# Tuning a minibinder against a peptidase C39 domain-containing protein

The starting design is a 74-residue minibinder that lays its second helix across the target, a peptidase C39 domain-containing protein.

Target sequence: MKNPQTRALMIGKYGCLAMCYLYCMGIIPESEGEMIKHISTAMDKGLLDEECTVLNASALLHFFTGKNWHVEKKEIKDISRIKGPTPVRYVYFDEKGKEHGHWVVVEDGKIVFNSISNSVCVKIGKPASARIITLYK

Starting design: GDDGDDDDDERGSSAADADAEAFFAQLLFLASFAYPFMTPEERRLFERYARTDPARARRLYRRVLARYRRRQQQ

Predicted structure:
Amino acid sequence: MKNPQTRALMIGKYGCLAMCYLYCMGIIPESEGEMIKHISTAMDKGLLDEECTVLNASALLHFFTGKNWHVEKKEIKDISRIKGPTPVRYVYFDEKGKEHGHWVVVEDGKIVFNSISNSVCVKIGKPASARIITLYK
Amino acid sequence: GDDGDDDDDERGSSAADADAEAFFAQLLFLASFAYPFMTPEERRLFERYARTDPARARRLYRRVLARYRRRQQQ
């Protein structure tokens, strides 16, 4: 098992997409400890790497809910047609041309979950990618 | 489906004071689950408390959740 304090730090730094998936599954943690436990256990199972990269989105959602989900990557230009809760990556490019991204959840065309409330990506960036979640089987 | 997958895990958080900022960010992540249930005043207070008085931030979060859950049971 990895050092719990190091994992908590990495989740705080890089966990925005993993948190979006947790939110999309309707899970409201009782505490930061419970929140961290969800993500840390997913790391133990190899569903996330040590920097919170989502290695297998469908398997992660199955771990969260026990249900079989399909996750499709889709490029998007706006959020107006998104109905159900959907992770969306906002992107901007700085003056040096470096890409910066941040994940939020969009529902009914509106941002309903933003794990970093003052994200520059949301303020001056544009939506670029979505992870479309559908239940099957 | 990994077709066309790019690595979108760009690290958006500042690392200016990694330990303190990461714990602060954890509390802000937590609050985001309850932001729709918080008043604007509660959101401001939580963001302030998350850095300066985490125990108060946690109590505020639990109070907001308790209020939300009571409404769901009605």

Residues belong to the binder unless marked as the target's. On helix 2, F29 and F33 sit in a hydrophobic patch around target M19 and M35. Helix 4 adds salt bridges from R58 to target E32 and from R69 to target E30, while the acidic N-terminal stretch reaches target R131. These structures and all effects on binding are a prediction model's estimates, presumably sensible but never measured.

Each candidate is compared with the parent sequence, the best design up to that point.

## Q26I/Y35T/R58H

This candidate ranks far worse and has no reliable pose. In the parent sequence, Q26 rests on target I36, Y35 has no steady partner, and R58 pairs with target E32. A shorter, mostly neutral histidine probably cannot keep that salt bridge, though any of the mutations could be responsible.

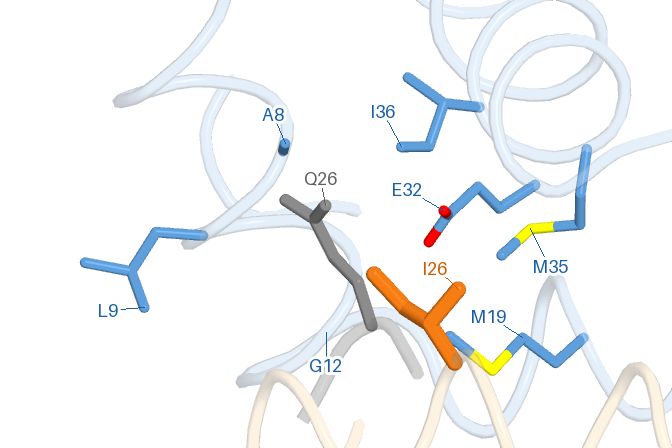
Q26I near target M35 and I36, with the old side chain gray, the new one orange and target residues blue. These views use one predicted model apiece and draw its polar contacts as dashes; the discussion ignores those that don't recur across predictions.

## F33L/L65W

Computed binding drops sharply, leaving the binder's placement uncertain. F33 reaches target M19, L22, Y23 and F113, a pocket that leucine may underfill. Tryptophan could also crowd target I28 and E30, where L65 sits.

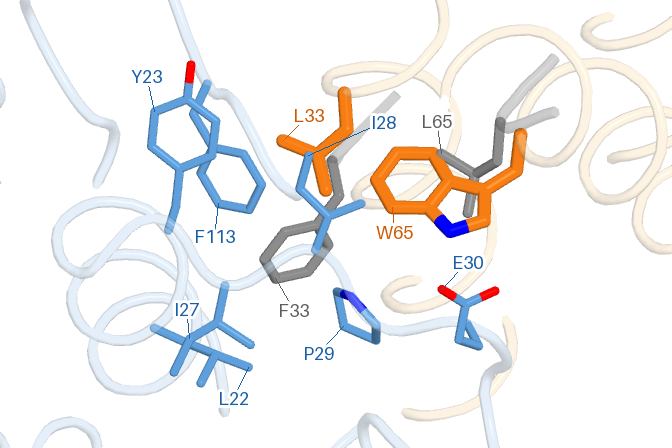
F33L/L65W overlaid on the parent's pose, with target Y23, I28, E30 and F113.

## A25Q/E41R

Predicted affinity is higher, and both mutations are carried forward. On helix 2, Q25 reaches target G12, where the shorter alanine has no steady contact. Position 41 on helix 3 stays off the interface, and Y61 stops packing against target E30. Glutamine's reach is a plausible cause, but is not tested alone.

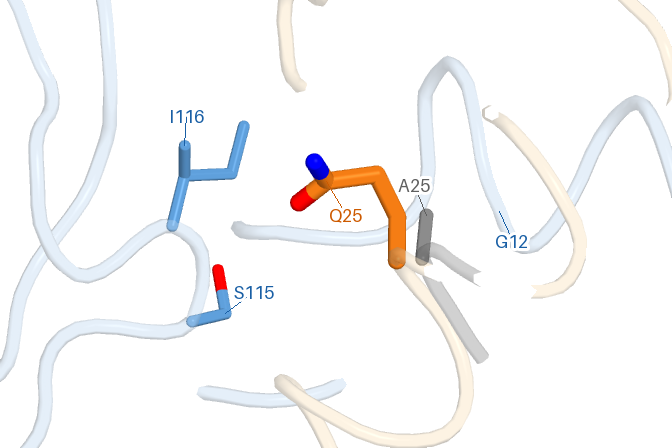
A25Q with target G12, S115 and I116.

## Q26W/S32H/Y35L

The ranking is far worse, with no dependable pose. Q26 and S32 hydrogen-bond to the backbone at target A8 and N114, respectively, while Y35 lacks a steady contact. Bulky rings may not fit so close to the target's main chain.

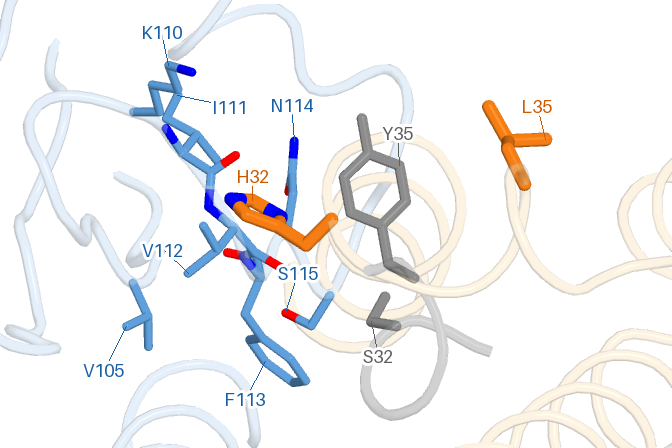
S32H/Y35L overlaid on the parent's pose, beside target F113 and N114.

## L30I/R62E/R69K

Predicted affinity is much lower, and the binder cannot be placed reliably. L30 nestles against target P29, S31, E32 and M35, where isoleucine's earlier branching may fit poorly. R62 grazes target E30 and R69 forms a salt bridge with it, so the new glutamate might also repel it.

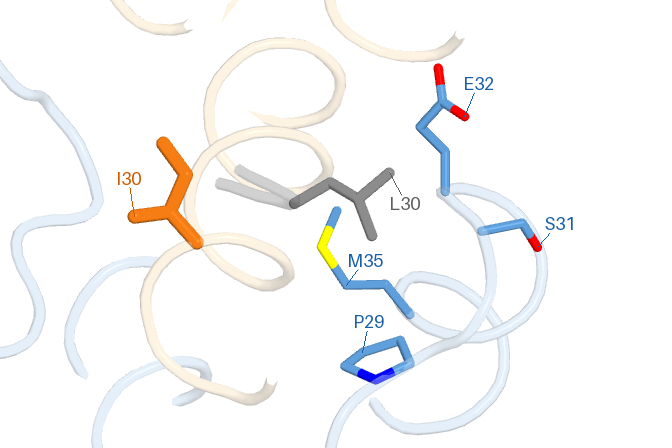
L30I overlaid on the parent's pose, among target P29, S31, E32 and M35.

## D19V/L65R

Computed binding goes far down, without a trustworthy pose. D19 lies against target L9, and L65 against target I28 and E30. Arginine might seem suited to that glutamate, but could sacrifice nonpolar packing on the isoleucine.

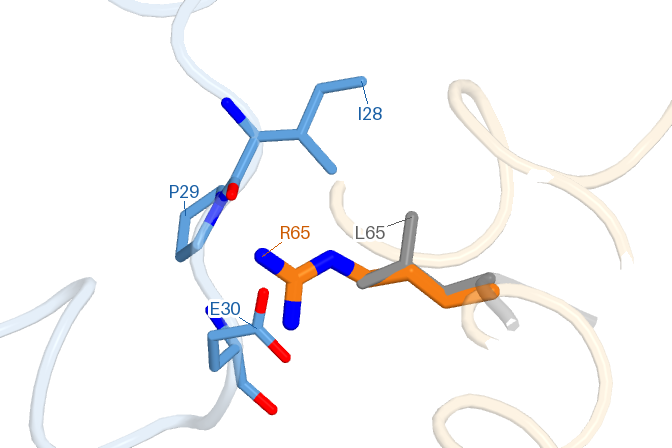
L65R overlaid on the parent's pose, near target I28, P29 and E30.

## D3S/F29Y/R69H

This combination ranks far worse and yields no clear binding mode. D3 has no steady partner, but F29 fits against target G12, G15, C16 and M19, where a hydroxyl may be hard to bury. R69H probably also weakens the pairing with target E30.

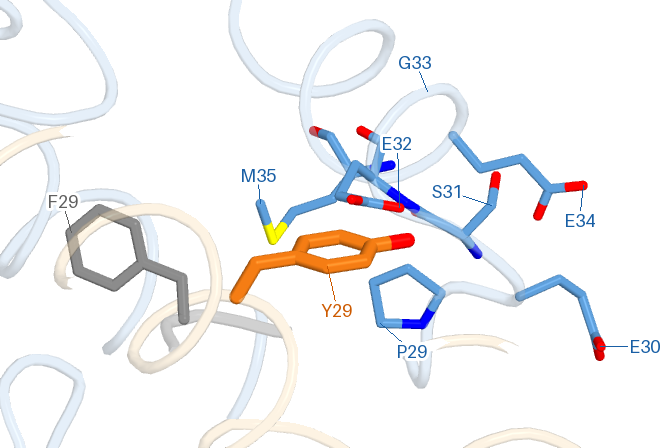
F29Y overlaid on the parent's pose, with target P29, E32 and M35.

## E10A/R58K/Y61F

Predicted affinity falls steeply and the pose becomes uncertain. Alanine cannot keep the salt bridge from loop residue E10 to target R131, and phenylalanine lacks the hydroxyl Y61 offers to the backbone of target P29. Lysine keeps the charge facing target E32 but has less reach. These costs may add up.

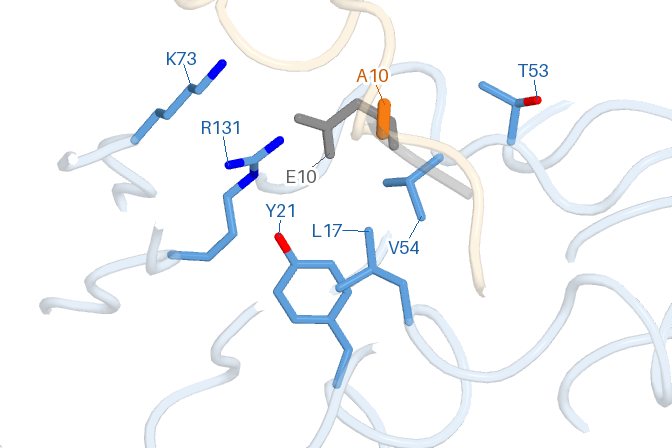
E10A with target V54 and R131.

## R11Y/G12Y/R58L

The candidate ranks much worse, with no settled placement. It removes the arginines that pair with target E51 and E32. It also replaces a loop glycine whose backbone bonds to target Y14, so both lost charge and lost flexibility are suspects.

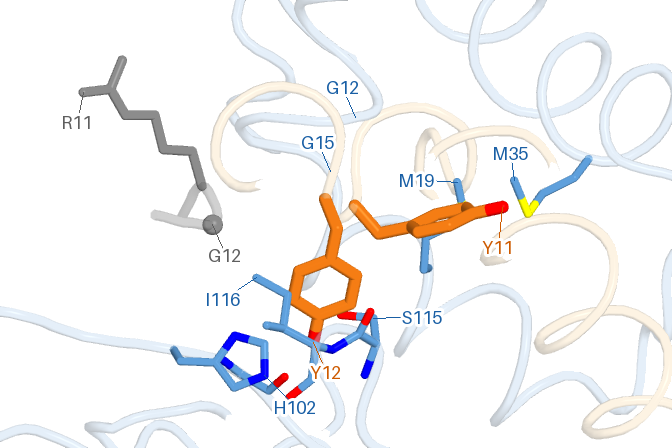
R11Y/G12Y overlaid on the parent's pose, with target H102, W103 and I116.

## A16W/F29N

Computed binding is far lower. N29 still touches target M19 and M35 but gives up the ring's contacts with target G12, G15, C16 and S115. W16 only brushes target K13 and I116. Elsewhere, F23 leaves target L9 and L30 leaves target M35, although Y61 regains target E30. A polar amide in the hydrophobic patch is a likely cost.

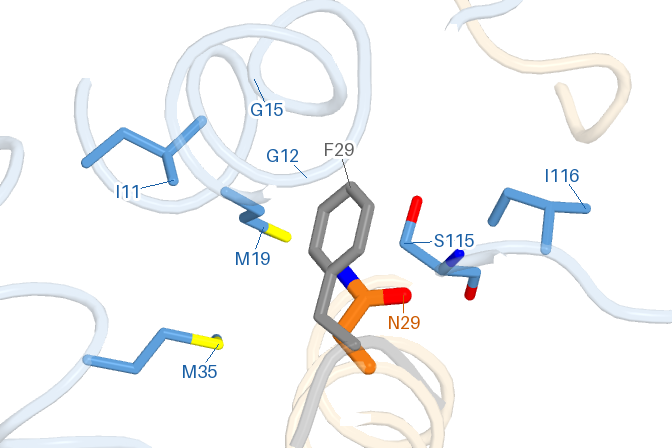
F29N among target G12, M19, M35 and S115.

## F29W/Y35L

This pair ranks far worse, and no reliable complex emerges. Since Y35 has no steady contact, the simpler guess is that tryptophan is too large for the space F29 occupies beside target G15 and M19.

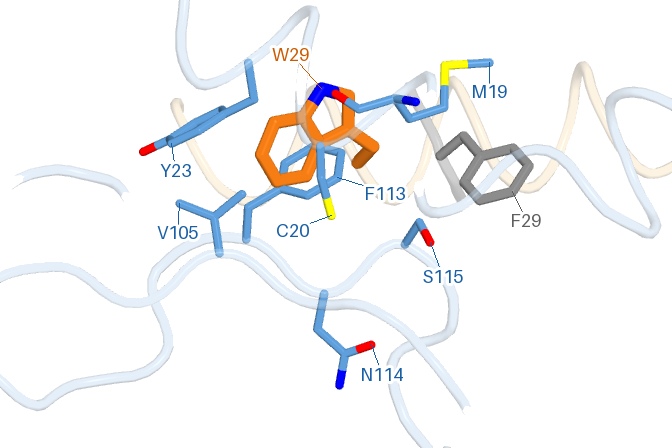
F29W overlaid on the parent's pose, near target M19, Y23 and F113.

## F37L/R43N

Predicted affinity is much lower, with the pose unresolved. F37 leans on target I28, which leucine may cover less well. R43 on helix 3 has no steady target partner, though asparagine could destabilize that helix.

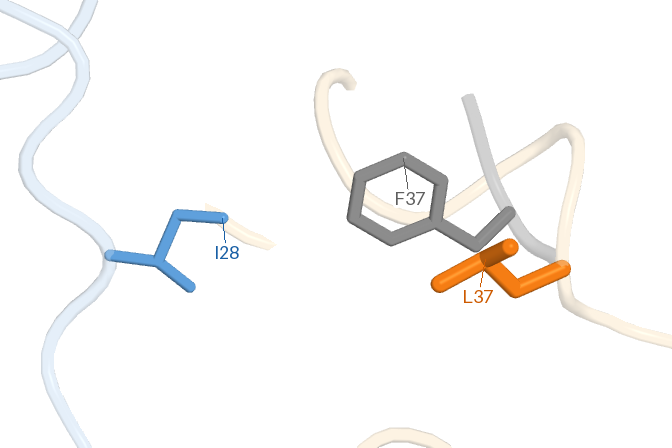
F37L overlaid on the parent's pose, beside target I28.

## E10L/S32Q/F33Y

Computed binding plunges, and the placement is unreliable. The mutations remove the charge facing target R131, lengthen the serine that bonds to target N114, and add a hydroxyl to the ring in F33's largely nonpolar pocket. Any of these could hurt.

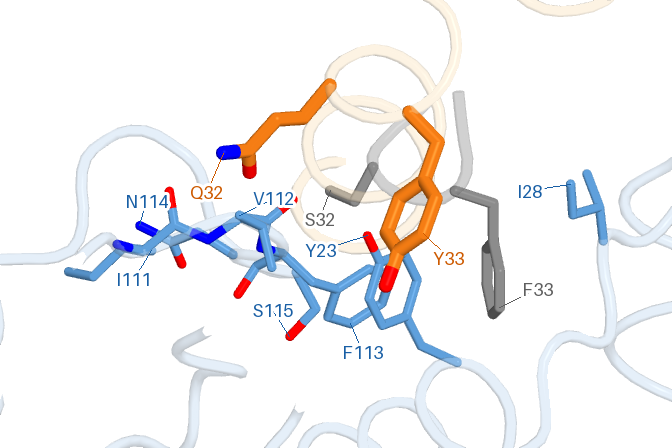
S32Q/F33Y overlaid on the parent's pose, with target Y23, F113 and N114.

## A18L/Q26L

This candidate ranks better and becomes the parent sequence. L26 trades glutamine's hydrogen bond to target A8 for packing against target A8, I11, G12 and M35, while keeping target I36. Position 18 stays off the interface, and L30 loses touch with target P29. Better filling of a nonpolar site probably explains the gain, although A18L may contribute.

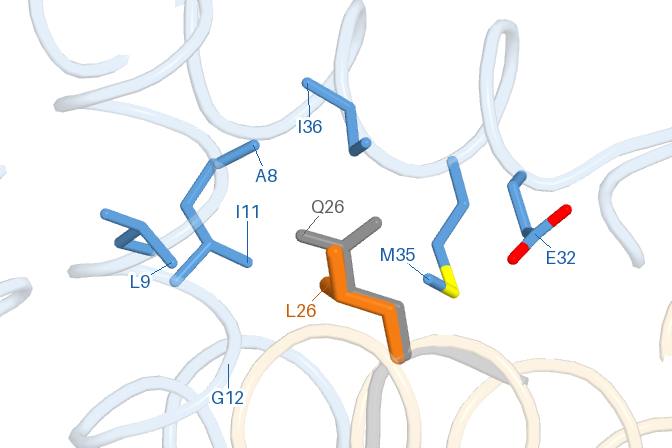
Q26L among target A8, I11, G12, M35 and I36.

## G12N/S32G/A34L

Computed binding goes up, and all three mutations are kept. The binder shifts: L34 gains a contact with target I28, while G32 only skims target F113, where serine packed. L30 regains target P29, and R69 now packs against target E30.

Meanwhile, position 12 loses its backbone bond to target Y14, E10 releases target V54 and R131, and D9 releases target R89. Better seating of the helices may outweigh those losses, but no single mutation can be credited.

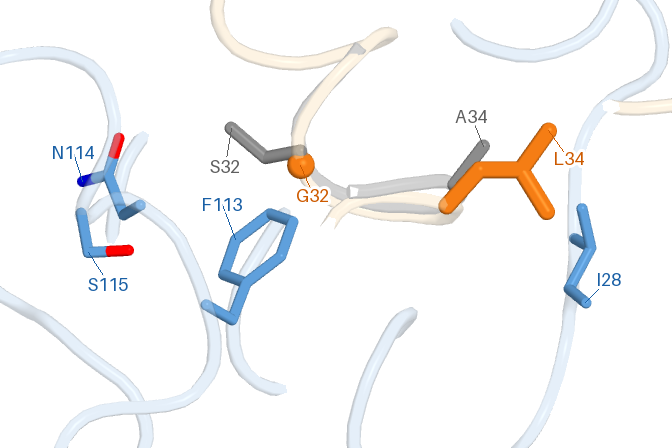
S32G/A34L with target I28, F113 and N114.

## G1T/E47V/R58W

The result ranks far worse and lacks a credible pose. G1 has no steady contact, and E47 rests on target I116. Tryptophan cannot replace R58's salt bridge to target E32, which is one plausible cause.

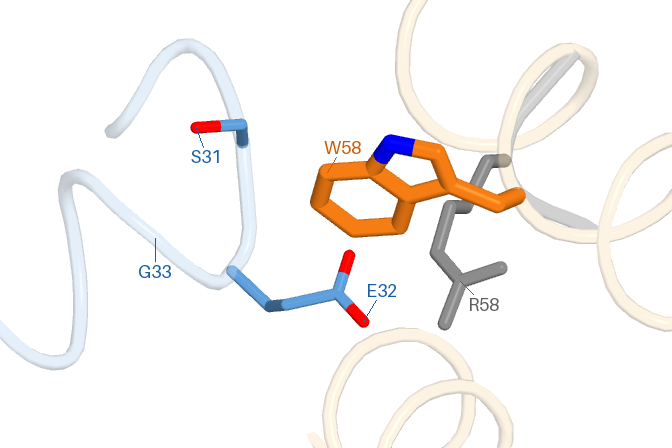
R58W overlaid on the parent's pose, near target S31, E32 and G33.

## D6G/F29A/G32A

Predicted affinity is about the same, so the parent sequence stays. In a shifted pose, A29 touches target M19, M35 and S115, A32 meets target F113, and G6 grazes target K13. A22 and F23 lose target L9, and Q25 loses target G12. The contacts do not explain why removing the ring costs so little.

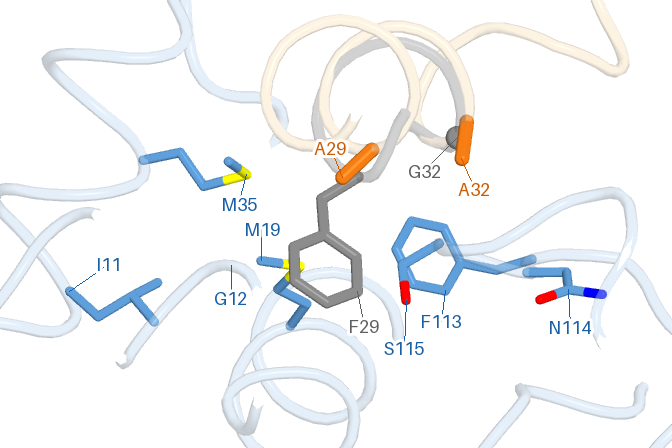
F29A/G32A with target M19, M35, F113 and S115.

## D19H/F29A/Y35A

The ranking is essentially unchanged, and the mutations are not kept. The binder shifts, with A29 against target M19 and S115. H19 barely reaches target L9, A35 gives up target I116, and Q25 and L30 lose target G12 and M35, respectively. Repositioning may let this parent tolerate a small residue at 29.

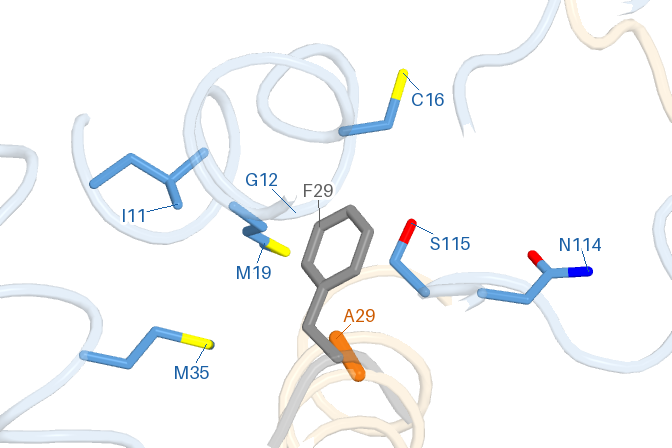
F29A near target G12, M19, M35 and S115.

## N12G/G32A

Computed binding goes down, and the parent sequence stands. The pose shifts, G12 recovers its backbone bond to target Y14, E10 rejoins target V54 and R131, and D9 bonds to target W103. A32 packs against target F113. These added contacts do not explain the decline, and since G32A also appears in a neutral candidate, it cannot simply be blamed.

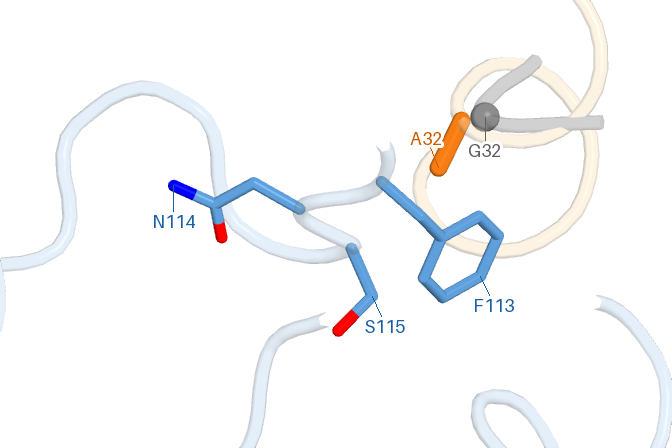
G32A beside target F113, N114 and S115.

## What this target wants from a binder

The best design carries G12N/A18L/A25Q/Q26L/S32G/A34L/E41R. It ranks far better than the start, and its interface is predicted with confidence.

Final design: GDDGDDDDDERNSSAADLDAEAFFQLLLFLAGFLYPFMTPRERRLFERYARTDPARARRLYRRVLARYRRRQQQ

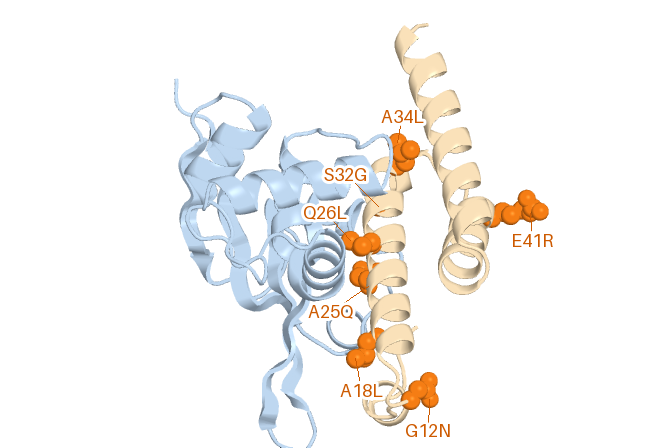
The final complex, with the target pale blue, the binder pale orange and side chains that differ from the start as orange spheres.

The predictions favor a nonpolar face on helix 2: leucine at 26 against target I11, M35 and I36, leucine at 30 by target P29, phenylalanine at 33 by target Y23 and F113, and leucine at 34 on target I28. Position 29 accepts phenylalanine or, in the final background, alanine, while candidates with tyrosine, tryptophan or asparagine there rank far worse. Position 32 seems best kept small, avoiding histidine and glutamine.

On helix 4, they favor keeping R58 and R69 opposite target E32 and E30, and Y61 bonded to the backbone of target P29. Extra polar contacts from the N-terminal stretch do not guarantee higher predicted affinity. Because every candidate combines mutations, these preferences for individual positions remain inferences.